The target was a MarR family transcriptional regulator from Lactobacillaceae. Its binding site consisted mostly of strands and neighbouring loops, which offered exposed backbone groups, nonpolar side chains and some negative charge. Nothing here rests on binding measurements; all structures and outcomes were computed.

Target sequence: MKGRDHLQDALSTKPVGQQLKTLAVLIDKRLKNELKDLNLALTGTQASVLILIFEHPDALMLQKQLEETLQLSHPTTRGIVKRLVANQLIATTPLADDRRQICLSLTAQGQALVATNLPAIKSRIASIEQELLRGFSPTEAVQMRQGLTRMLTNLID

Starting minibinder, 63 residues: DEELKKLIEKEIAHIEKIHRKLKRKKKRRAEEGDEAGAMQIRKMMMAYQKYYGKLAEKLNSLN

Computed backbone of the complex, before any changes:
Amino acid sequence: MKGRDHLQDALSTKPVGQQLKTLAVLIDKRLKNELKDLNLALTGTQASVLILIFEHPDALMLQKQLEETLQLSHPTTRGIVKRLVANQLIATTPLADDRRQICLSLTAQGQALVATNLPAIKSRIASIEQELLRGFSPTEAVQMRQGLTRMLTNLID
Amino acid sequence: DEELKKLIEKEIAHIEKIHRKLKRKKKRRAEEGDEAGAMQIRKMMMAYQKYYGKLAEKLNSLN
């Protein structure tokens, strides 16, 4: 009783931004563990990169577009790309018209890895989503999603 | 190997130009309400992206 009340008070006094950062860390850790259980040596962000490329088969995906879509810093993205290239999951080429930009594509190995595991990865992500919203009414869940969307719009513009 | 790298790079540049033109054409067809035409162009873009990926993978393997 007192332990719960103290925790509740501490959480209610934190800025929303700090609580969101804490949630992101916990979600990332959980997703990495779920991917490890699938025998995938990938972080959640690395998987997101592969899935993004996989789900846009008509696009020549630029690293800058990936950074914007996933809201990643350039140094973070460079590290992810370097790791995925080293693991032979993606290939990179400079864009011919602007060699400062990098075009990303899945290798045959990267294509197969995502195609084989995507249903399981999506199931694990959905399970994490269900856990996050445990105890929410349908109305509360809608309001939470709307609030998060509004916050994103406020910062992306 | 150096001559092969240059040939692949030229083909990649050529594909990039074609894909850019197809992307604009797809957008125009969709804006005109020609969903079937836009879908057909999308399939062409997918084929070029697949070929691009094979060339990029080959180029990376030569480095």
């Amino acid at each position: 009783m007192k332990g719960r009340d103290h925790l509740q008070d501490a959480l209610s006094t934190k800025p929303v931004g700090q609580q969101l950062k804490t949630l992101a860390v916990l979600i990332d850790k959980r997703l990495k563990n779920e991917l490890k259980d699938l025998n995938l040596a990938l972080t959640g962000t690395q998987a997101s990169v592969l899935i993004l490329i996989f789900e846009h088969p008509d696009a020549l995906m630029l690293q800058k577009q990936l950074e914007e879509t996933l809201q990643l810093s350039h140094p973070t993205t460079r590290g992810i790309v370097k790791r995925l290239v080293a693991n032979q999951l993606i290939a990179t080429t400079p864009l011919a018209d602007d060699r400062r930009q990098i075009c990303l594509s899945l290798t045959a190995q990267g294509q197969a890895l995502v195609a084989t595991n995507l249903p399981a990865i999506k199931s694990r992500i959905a399970s994490i989503e269900q856990e996050l919203l445990r105890g929410f009414s349908p109305t509360e869940a809608v309001q939470m999603r709307q609030g998060l969307t509004r916050m994103l719009t406020n910062l992306i513009d | 190997d150096e001559e092969l790298k240059k040939l692949i790079e030229k083909e990649i540049a050529h594909i990039e130009k074609i894909h850019r033109k197809l992307k604009r054409k797809k957008k125009r067809r969709a804006e005109e309400g020609d969903e079937a035409g836009a879908m057909q162009i999308r399939k062409m873009m997918m084929a070029y992206q697949k070929y691009y990926g094979k060339l990029a993978e080959k180029l990376n393997s030569l480095n």

The binder's first helix lay against the target loops around Asp58 and Ala96, while its second helix ran from the Asp58 loop across the strands. Each variant was made from, and compared with, the best design so far, called the template.

The R20E, E57Q variant was predicted to bind far less strongly and was set aside. In the template, Arg20 on the first helix formed a salt bridge with target Asp97, and Glu57 on the second rested on target Thr107 and hydrogen-bonded to the Ala108 backbone. The variant could not be placed reliably. Charge repulsion from Asp97 was a plausible cause, but neither mutation was tested alone.

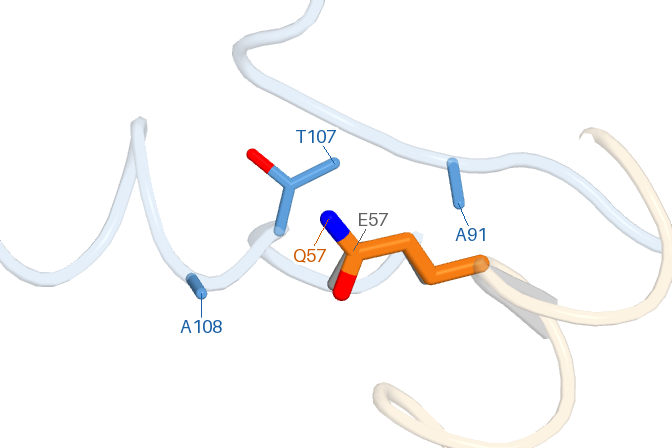
E57Q is overlaid on the earlier pose, with the old side chain gray, the new one orange and target Ala91, Thr107 and Ala108 blue. Here and below, any dashes link polar atoms that lie close in one sampled model; a bond that most other predictions lack is treated as absent in the text.

With N60Q, the story was that predicted binding got better. Binder Asn60, near the end of the second helix, had touched target Ala91 and hydrogen-bonded to the Thr92 backbone. Glutamine kept these contacts and also bonded to the target's Ile90 backbone, presumably because its extra methylene gave the amide more reach. Although binder Tyr52 lost its hydrogen bond to target Thr93, this variant became the template.

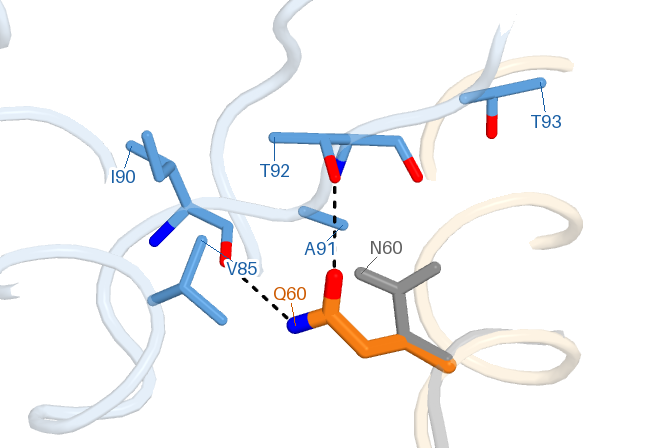
N60Q is shown with target Ile90, Ala91, Thr92 and Thr93.

Following Q60V, the binder was expected to hold the target far less tightly. No dependable pose emerged. Valine's short, nonpolar side chain could not replace glutamine's hydrogen bonds to target Ile90 and Thr92, which likely explained the loss.

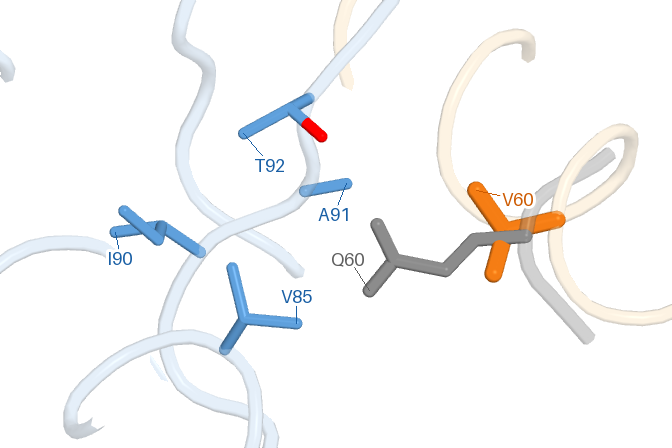
Q60V appears beside target Val85, Ile90, Ala91 and Thr92.

The G53Q variant was predicted to bind much less strongly. Gly53, in the binder's second helix, had only grazed target Ser105, and with glutamine the binder's placement became uncertain. A glycine facing the target can mark a tight gap, and this one may have had no room for a long side chain.

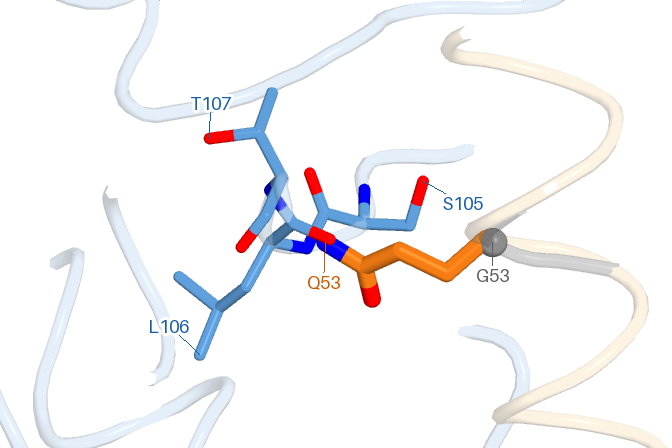
G53Q is overlaid on the earlier pose, near target Ser105, Leu106 and Thr107.

For E57L, the verdict was far worse predicted binding. Leucine lay against target Ala91 and Thr107 but gave up glutamate's hydrogen bond to the Ala108 backbone. Elsewhere, binder Ala56 gained contact with target Thr93, while binder Met45 left target Asp58 and binder Gln60 lost its bond to target Ile90. The new nonpolar contacts apparently did not make up for these losses.

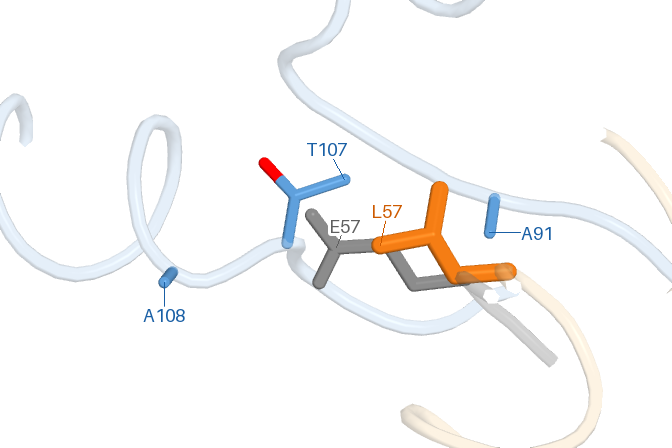
E57L is shown with target Ala91, Thr107 and Ala108.

Following I12L and Y51K, the binder was predicted to bind more tightly, and both mutations entered the template. On the first helix, Ile12 had rested on target Thr93, which leucine only brushed. Position 51, on the second helix, made no lasting target contact as either tyrosine or lysine. The contacts did not explain the gain, and neither mutation could be credited alone.

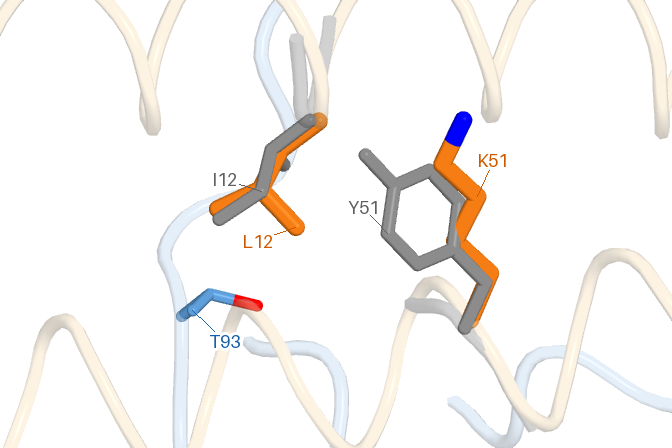
I12L and Y51K are shown with target Thr93.

The L12Q, E16L variant was expected to bind less strongly. Binder Gln12 skimmed target Thr93, as leucine had, and also Ala96. On the same helix, Glu16 had lain against target Leu95 and Ala96 and hydrogen-bonded to the Ala96 backbone; Leu16 kept the packing and reached Asp97 but lacked the bond. Binder Gln49 and Ala56 gained contacts with target Asp58 and Thr93, respectively. The missing bond was a reasonable suspect, though the paired mutations left the cause open.

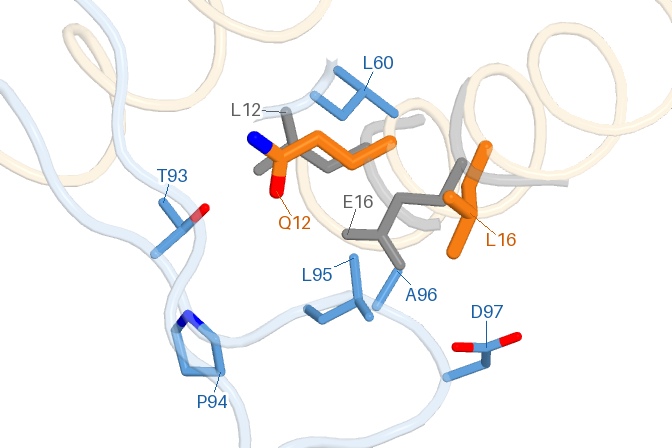
E16L and L12Q appear with target Thr93, Leu95, Ala96 and Asp97.

With Q60R, the upshot was much worse modelled binding. The complex had no trustworthy pose. Arginine can donate hydrogen bonds, but it is longer than glutamine, charged and without a side-chain acceptor, so it may have been a poor match for the target backbone at Ile90 and Thr92.

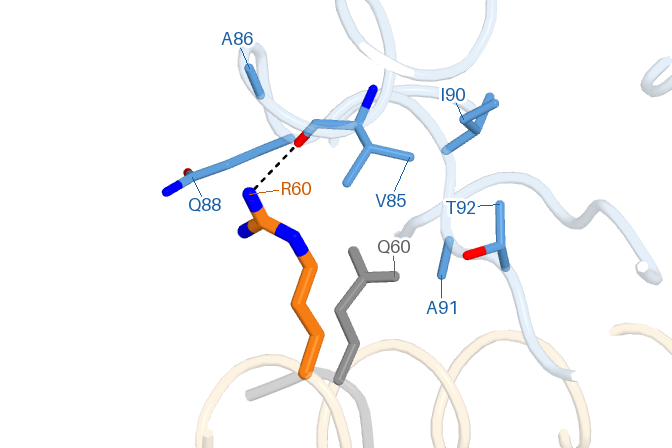
Q60R is shown near target Val85, Ile90, Ala91 and Thr92.

Following L59I, the binder was expected to bind about as tightly as the template, which kept its leucine. Either isomer at this second-helix position only just reached target Thr93, so moving the side chain's branch seemed to matter little.

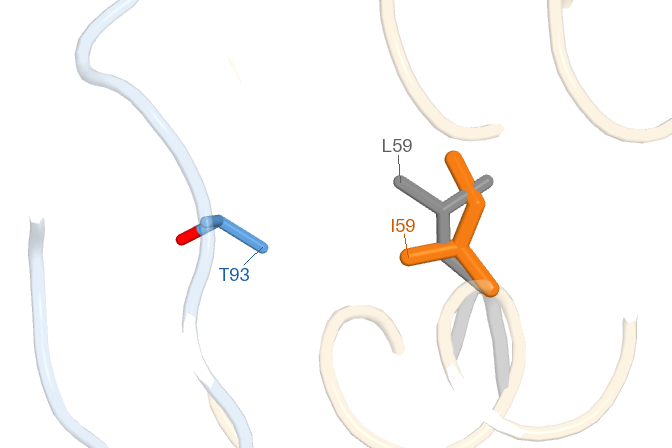
L59I appears beside target Thr93.

The E16K, M46G variant was predicted to bind far less strongly. Its position on the target was unresolved. Lysine replaced the carboxylate that had bonded to target Ala96, while glycine removed a second-helix side chain that had covered target Pro57 and Asp58. Glycine also tends to destabilize helices, so either mutation, or both, could have been responsible.

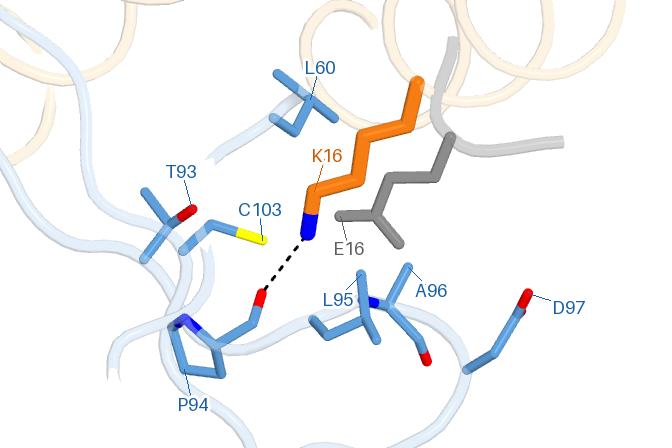
E16K is shown with target Leu95, Ala96, Asp97 and their neighbours.

For E57D, the prediction came down to far worse binding. Aspartate kept the charge and the contact with target Thr107 but lost the bond to the Ala108 backbone, probably because it was a methylene shorter. Distant contacts shifted too: binder Lys23 replaced binder Arg42 in pairing with target Asp58, and target Pro57 gained a backbone hydrogen bond from binder Lys26 while losing contact with binder Met46. Charge alone was apparently not enough at position 57.

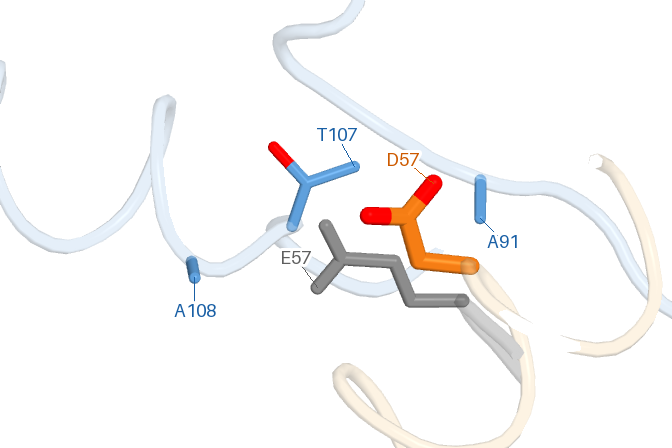
E57D appears with target Ala91, Thr107 and Ala108.

Following K26L, the binder was predicted to bind less tightly. Lys26, on the first helix, had formed a salt bridge with target Asp58. Leucine found no stable contact, and binder Arg42 also stopped packing against that aspartate. Losing the charge pair was the likely cost.

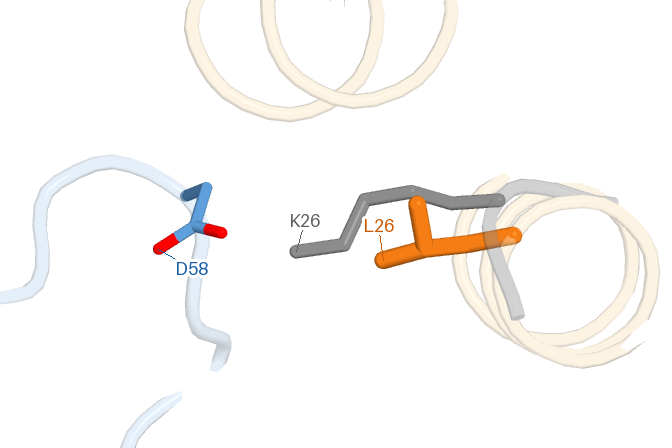
K26L is shown beside target Asp58.

The L12A variant was expected to bind about as strongly as the template and was not kept. Binder Leu12 had made only glancing contact with target Thr93, and alanine made none that persisted. A large side chain therefore seemed dispensable here.

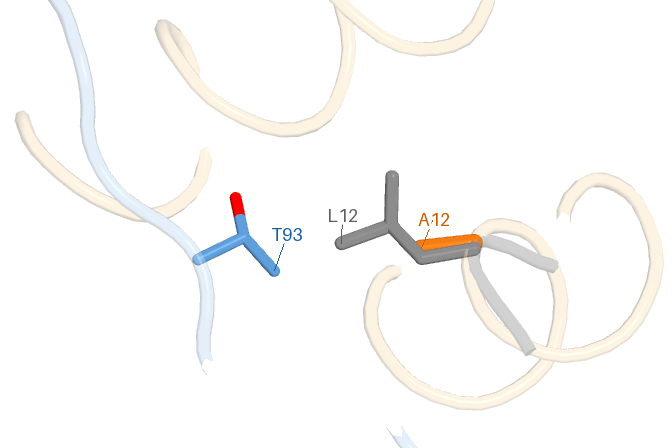
L12A is shown with target Thr93.

With K26Y, the computed result was worse binding. Tyrosine gave up lysine's salt bridge to target Asp58 and made no lasting contact in its place. An aromatic ring had now fallen short just as leucine had, suggesting that the positive charge was what counted.

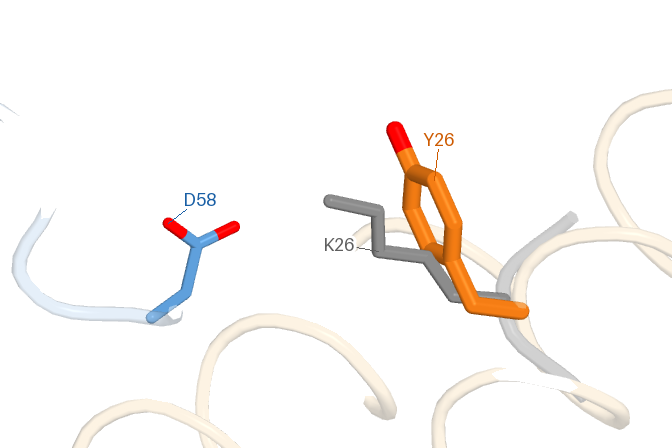
K26Y appears beside target Asp58.

Following E16D, the binder was expected to bind far less tightly. It could not be positioned with confidence. Since the charge was unchanged, the likely problem was reach: glutamate had been long enough to lie along target Leu95 and Ala96 and bond to the Ala96 backbone.

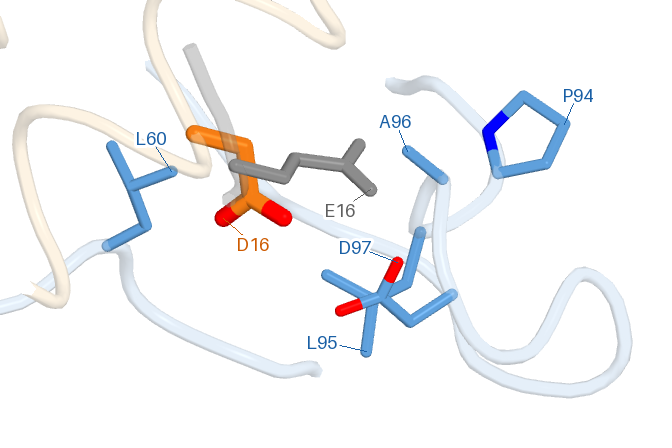
E16D is shown with target Pro94, Leu95, Ala96 and Asp97.

The G53A variant was predicted to bind more strongly, and it became the template. Where glycine had grazed target Ser105, alanine lightly touched both Ser105 and Leu106. Its methyl group may have fitted a gap too small for glutamine, and alanine's preference for helices may also have steadied the binder.

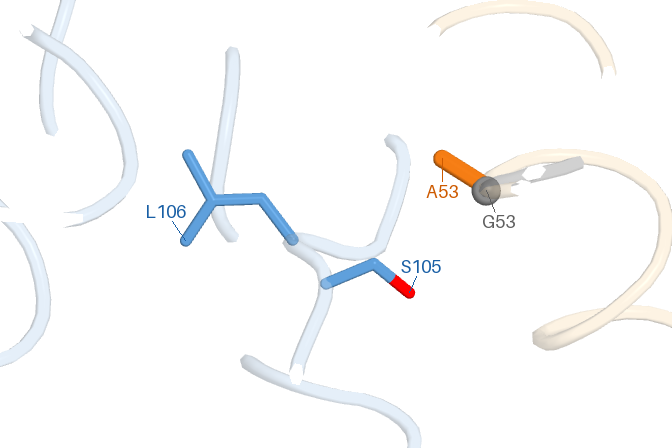
G53A appears with target Ser105 and Leu106.

For A53S, the picture was that predicted binding stayed about the same, so alanine remained. Serine made the same light contacts with target Ser105 and Leu106, and its hydroxyl added no hydrogen bond to the target. Small size seemed to matter more here than polarity.

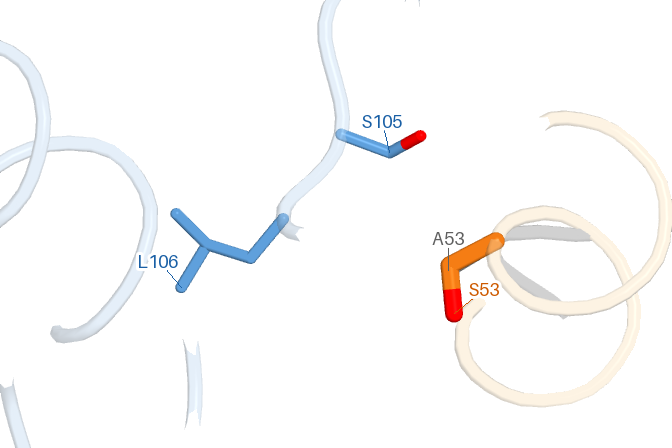
A53S is shown with target Ser105 and Leu106.

Following K23Q, the binder was expected to bind about as tightly as before, and the template was unchanged. Neither lysine nor glutamine at this first-helix position engaged the target consistently, which probably explained why this charge could be spared when that of binder Lys26 could not.

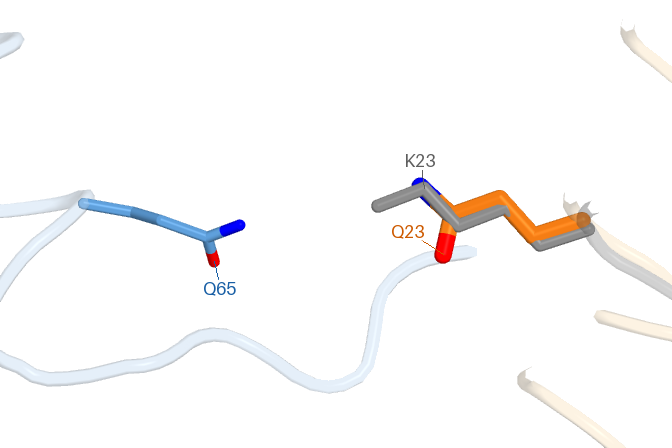
K23Q is shown with target Gln65.

The best design overall carried I12L, Y51K, G53A and N60Q, and was predicted to bind far better than the starting design. Its interface was modelled with confidence and again included the hydrogen bond from binder Tyr52 to target Thr93.

Final sequence: DEELKKLIEKELAHIEKIHRKLKRKKKRRAEEGDEAGAMQIRKMMMAYQKKYAKLAEKLQSLN

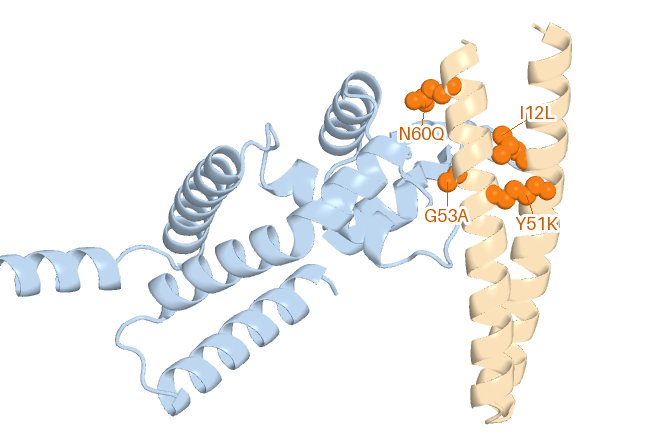
The whole final complex shows the target in pale blue, the binder in pale orange and the side chains that differ from the start as orange spheres.

Taken together, the predictions favored polar side chains of just the length needed to reach the target's exposed backbone: binder Glu16 for target Ala96, binder Glu57 for target Ala108, and binder Gln60 for target Ile90 and Thr92. They also favored positive charge facing the target's aspartates, most clearly binder Lys26 opposite Asp58. Binder Arg42 shared that partner and binder Arg20 paired with target Asp97, though neither was tested alone. The binder's His19, Met45, Met46, Gln49 and Tyr52 completed the interface along the target loop from Pro57 to Leu60, but their individual contributions were not isolated.

At binder position 53, the predictions preferred a small side chain, alanine or serine, while positions 12, 23 and 59 tolerated the single mutations tried. They argued against shortening Glu16 or Glu57, trading backbone hydrogen bonds for nonpolar contact, removing the charge at position 26, placing arginine at position 60, and crowding position 53 with a long side chain.